# A nanobody against a HypC-family chaperone

The target is a HypC/HybG/HupF family hydrogenase formation chaperone from Actinomycetota.

Target sequence: MCLGLPAEIIGPHEGHPDLMVADIAGVRRAINTSLLDFPPESGDWVLVHMGFALSLMTPAEAEDARAMLNIMAAE

Starting nanobody, numbered sequentially: QVQLVESGGGLVQAGGSLRLSCAASGIIFSDSAFAWYRQDPGKQRALVARIFDERVAVYDDSVKGRFTISRDNAKNTVHLQMNSLKPEDTAVYYCNAWDVDDFDYYWGQGTQVTVSS

All structures and binding effects here are computed rather than measured, and may be mistaken.

## CDR1 and CDR3 at the edges

We begin with S32Y in the binder's CDR1, where the serine only grazes target M50. The calculation disfavors it. The complex can no longer be modelled reliably, perhaps because an aromatic ring is too bulky here.

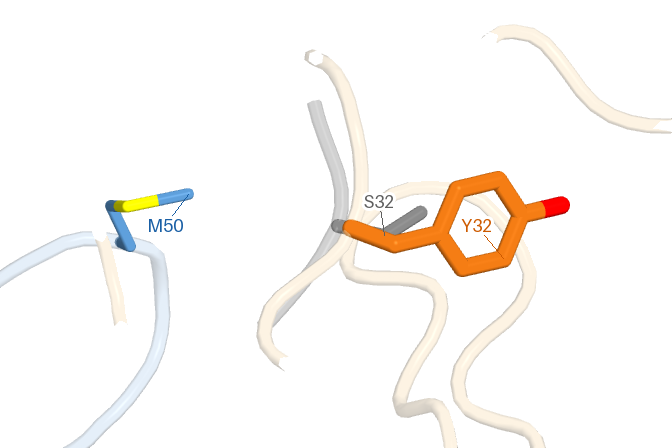
Binder mutation S32Y beside target M50, with the old side chain gray, the new one orange and target residues blue. The close-ups each come from a single predicted structure, whose polar contacts are dashed; the text counts only contacts that most of the models share.

Next, consider S32R/R50N/F103I/D104T. Binder S32 and D104 brush target M50 and H16, while binder R50 lies against target F52, and F103 against target A30. This variant scores below the starting design. Its placement is uncertain, and we cannot single out a cause.

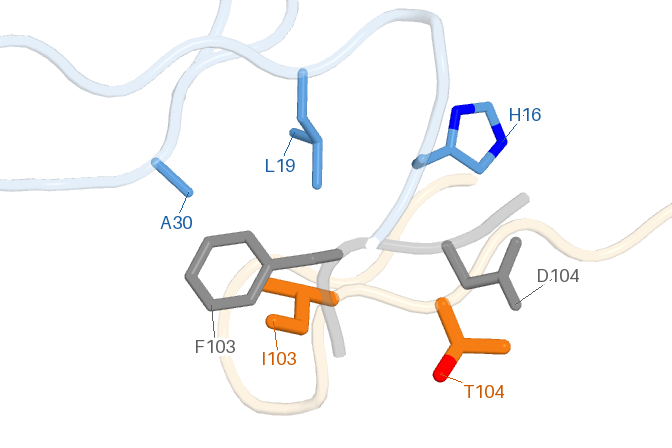
F103I/D104T laid onto the earlier pose, with target H16, L19 and A30.

Now take F103L alone, replacing the CDR3 ring that rests on target A30. It is predicted to improve binding and becomes the running best. Leucine keeps A30 and also reaches target L19, suggesting that a flexible aliphatic chain fits this hydrophobic spot better.

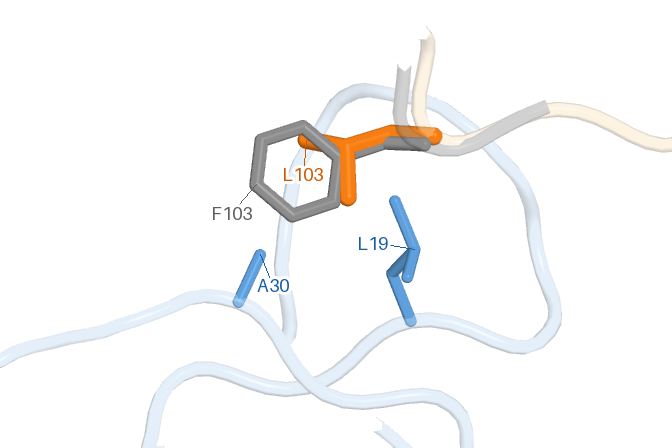
F103L with target L19 and A30.

In A33L/V100I/D104P, the binder's alanine contacts target F52, while its valine and aspartate skim target G51 and H16. The result scores far below the running best, with no dependable pose. Added bulk or a proline-constrained loop could be responsible.

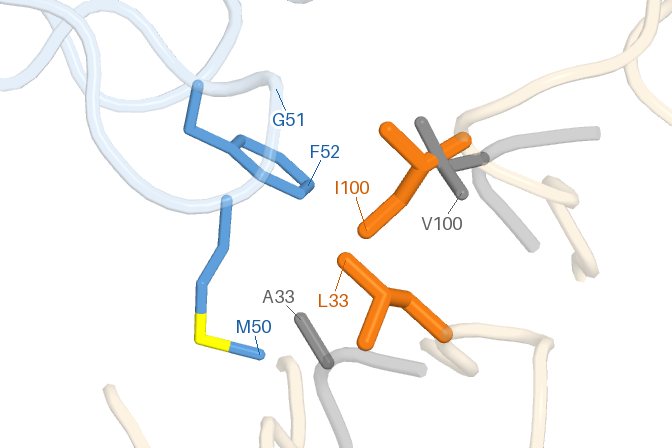
A33L/V100I with target M50, G51 and F52.

## CDR2 and the central face

Here is F52L/V56L/W98F/D104A. The binder's F52 spreads across target L35, H49, M50, F52 and L54, and its V56 meets target L3 and H49. Binder W98 covers target L19, N32 and F52, while D104 grazes target H16.

The calculation favors this set, and we carry it forward. Binder L52 retains target H49 and F52, L56 meets target H49 and L54, and F98 keeps the tryptophan's partners. A104 makes no lasting contact, and binder L103 loses target L19. Smaller side chains may let the surfaces settle together, but the contacts do not explain the gain.

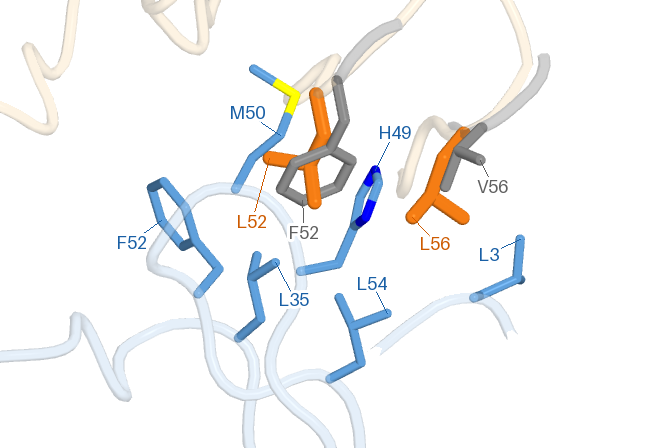
F52L/V56L with target L3, L35, H49, M50, F52 and L54.

We turn to L52Y/V100P/L103F. Binder L52 touches target H49 and F52, V100 brushes target M50 and G51, and L103 sits on target A30. Predicted binding is severely impaired, and no reliable pose emerges. The variant undoes the favored F103L, although tyrosine or proline may also contribute.

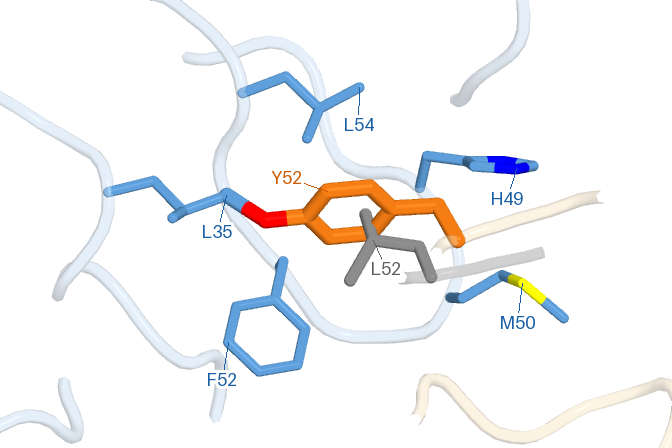
L52Y with target L35, H49, M50, F52 and L54.

D31T/D53N/Y105T changes every CDR. Binder D31 skims target M50, and D53 hydrogen-bonds to target H49. Binder Y105 lies against target H16 and D18, with hydrogen bonds to D18 and N32. This combination is strongly disfavored, and its pose is uncertain. Threonine is probably too short to do the tyrosine's job, though that mutation is not isolated.

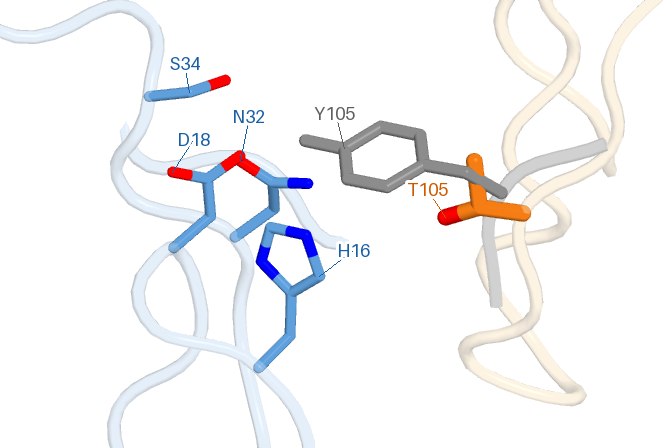
Y105T laid onto the earlier pose, with target H16, D18, N32 and S34.

## Around the target's M50 and F52

A33T replaces just the binder alanine facing target F52. It scores above the running best and takes its place. Threonine keeps that contact and adds target M50, although binder L56 loses target L54. A small polar side chain seems to suit this position.

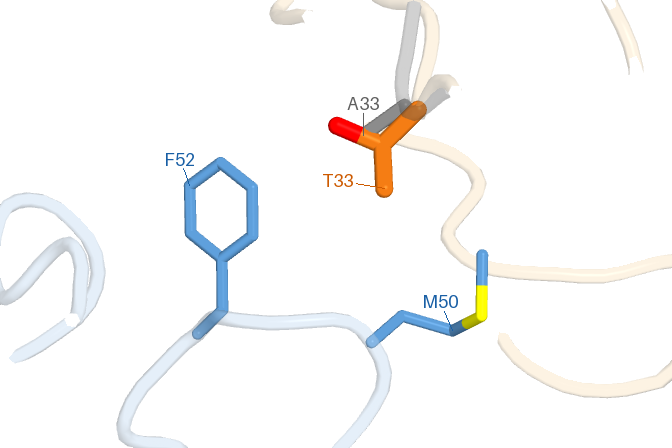
A33T with target M50 and F52.

Then comes T33S/D53E/E54D. Binder T33 touches target M50 and F52, D53 hydrogen-bonds to target H49, and E54 has no stable partner. Binding is predicted to improve, so these mutations stay. Binder S33 keeps only target F52, but E53 and D54 both rest against target M50, and D54 takes over the bond to H49. Swapping the acids' lengths may position them better, though the serine could share the credit.

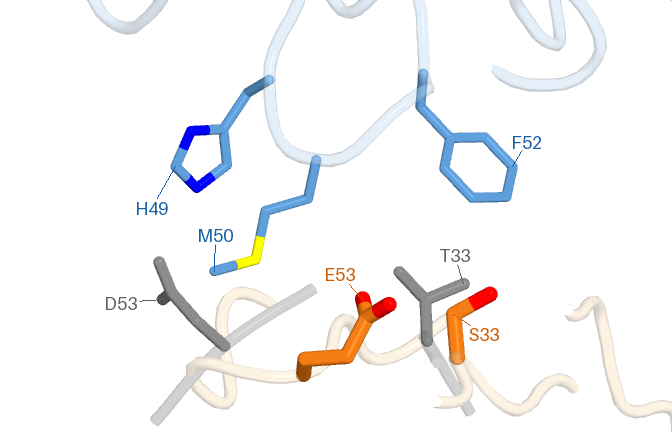
T33S/D53E with target H49, M50 and F52.

## Across CDR2 and CDR3

Look now at R50Y/F98W/Y105K. Binder R50 contacts target L35 and F52, F98 covers target L19, N32 and F52, and Y105 bonds to target D18 and N32. The variant falls far below the running best and cannot be placed with confidence. Earlier designs accommodated tryptophan at 98, so suspicion leans toward the other mutations.

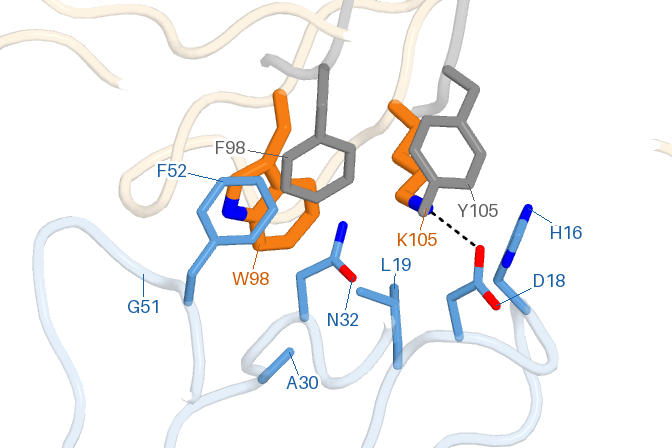
F98W/Y105K with target H16, D18, L19, A30, N32, G51 and F52.

With E53A/A57T/Y105F, we change the binder glutamate on target M50, an alanine without steady contacts, and the hydrogen-bonding tyrosine. The calculation strongly disfavors it. Binder F105 touches target H16 and L19, but the bonds to D18 and N32 are gone. Binder A53 hardly reaches target M50, T57 finds no partner, and L56 loses target L3. The missing tyrosine hydroxyl is a plausible cause, alongside those other losses.

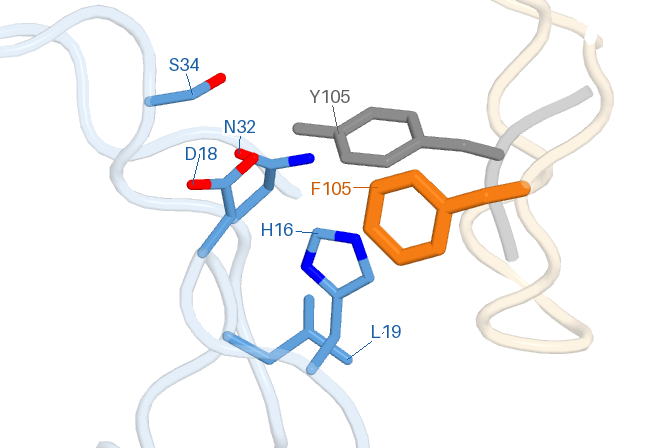
Y105F with target H16, D18, L19, N32 and S34.

The next variant is L52Y/E53L/D54E/F98I. Binder L52, E53 and D54 surround target M50, with L52 also touching target F52 and D54 bonding to target H49. Binder F98 spans target L19, N32 and F52. Predicted binding drops sharply, and the pose is unresolved. Disturbing both contact regions together may be too much.

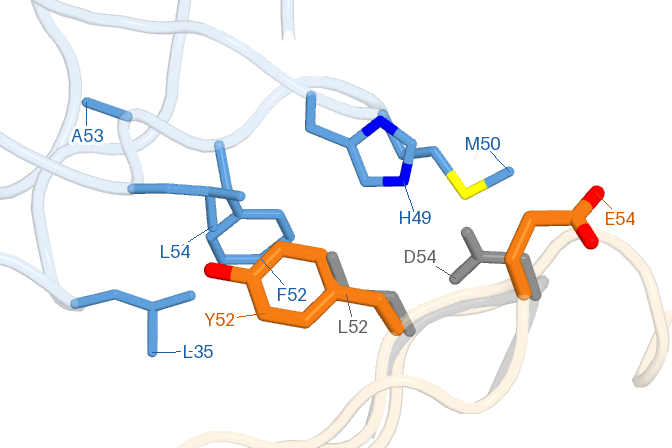
L52Y/D54E laid onto the earlier pose, with target L35, H49, M50, F52, A53 and L54.

In D54E/L56R/L103F/Y105E, the binder's leucines touch target L3 and A30, its aspartate bonds to target H49, and its tyrosine to target D18 and N32. This scores far below the running best, again without a trustworthy pose. Arginine beside L3 and glutamate near acidic D18 both look poorly matched, but neither is tested alone.

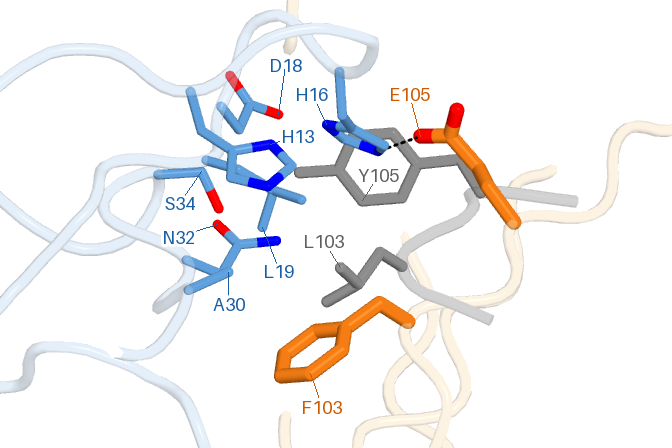
L103F/Y105E with target H13, H16, D18, L19, A30, N32 and S34.

S33T/E53Q/L56R/F98V alters binder residues that meet target F52, M50, L3 and the L19/N32/F52 patch, respectively. It is heavily disfavored, with no clear binding arrangement. Since threonine at 33 was favored earlier, losing the ring at 98 or adding arginine at 56 seems a likelier explanation.

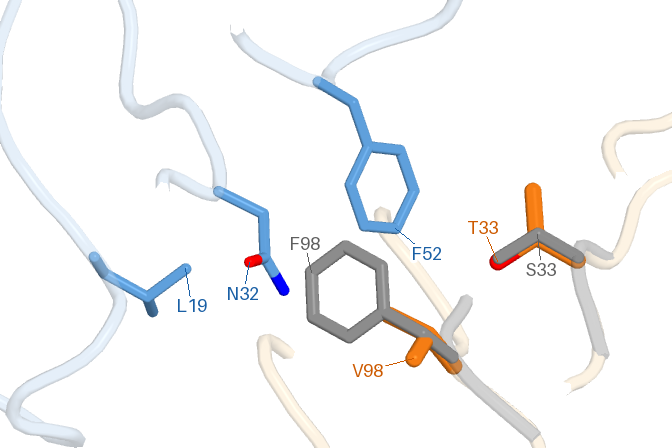
S33T/F98V laid onto the earlier pose, with target L19, N32 and F52.

Consider A57T/V58A/Y105E. Binder A57 has no steady partner, V58 touches target L35, and Y105 bonds to target D18 and N32. The set is predicted to impair binding. Binder T57 remains unengaged and A58 keeps target L35, while D54 and L103 gain contact with target H49 and L19. Binder E105 touches and hydrogen-bonds to target H16, which apparently cannot make up for losing D18 and N32.

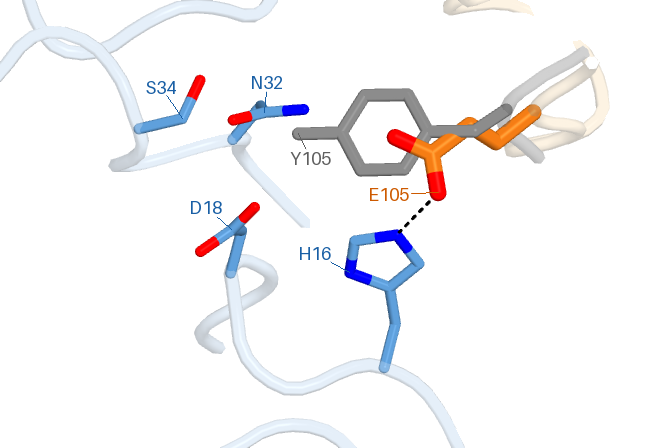
Y105E with target H16, D18, N32 and S34.

## CDR1 against the target's F52

S33V replaces only the binder serine lying against target F52. It scores far below the running best. Yet valine keeps F52 and adds target M50, and binder L52 gains target H49, so contacts do not explain the loss. Valine resembles the threonine favored earlier, hinting that the hydroxyl matters, though the neighboring CDR2 has changed since then.

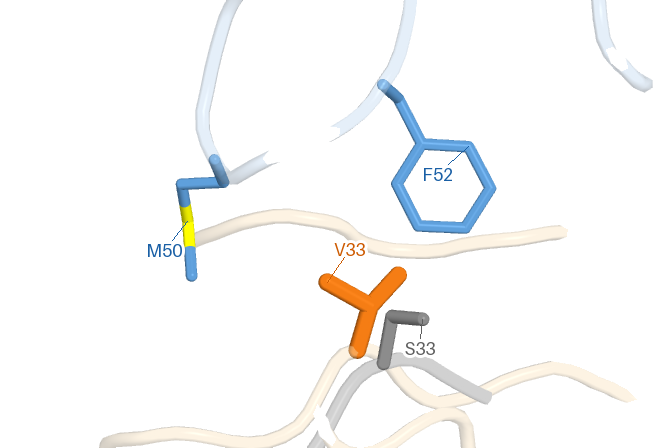
S33V with target M50 and F52.

## What this target wants

The best design overall carries A33S/F52L/D53E/E54D/V56L/W98F/F103L/D104A. It scores far above the start, and its interface is predicted with confidence.

Final sequence: QVQLVESGGGLVQAGGSLRLSCAASGIIFSDSSFAWYRQDPGKQRALVARILEDRLAVYDDSVKGRFTISRDNAKNTVHLQMNSLKPEDTAVYYCNAFDVDDLAYYWGQGTQVTVSS

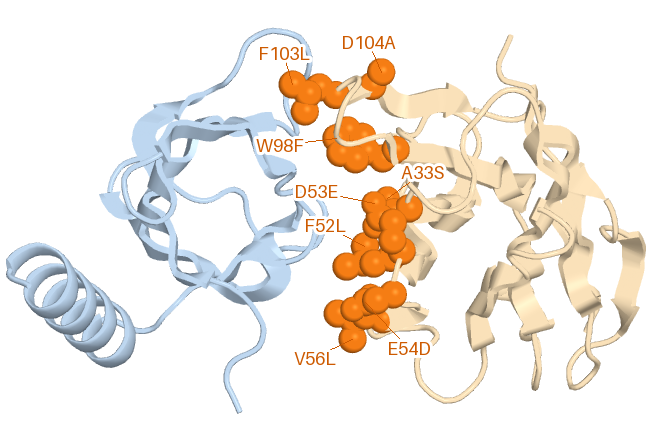
The final complex, with the target pale blue, the binder pale orange and side chains that differ from the start as orange spheres.

The predictions favor surrounding the target's F52 with a small hydroxyl-bearing residue at binder position 33, arginine at 50, leucine at 52 and phenylalanine at 98. Aliphatic binder residues cover the nearby hydrophobic spots: L56 on target L3, V58 on target L35 and L103 on target A30. Binder E53 and D54 lie against target M50, with D54 bonding to target H49.

At binder position 105, the predictions favor keeping tyrosine, whose ring and hydroxyl suit target H16, D18 and N32. Every variant replacing it is disfavored, though always alongside other mutations.

The clearest things to avoid, according to single mutations, are tyrosine at binder position 32, valine at 33 and phenylalanine in place of leucine at 103. Tyrosine at 52, arginine at 56, aliphatic residues at 98 and CDR3 prolines appear only in disfavored combinations, so those warnings are less certain.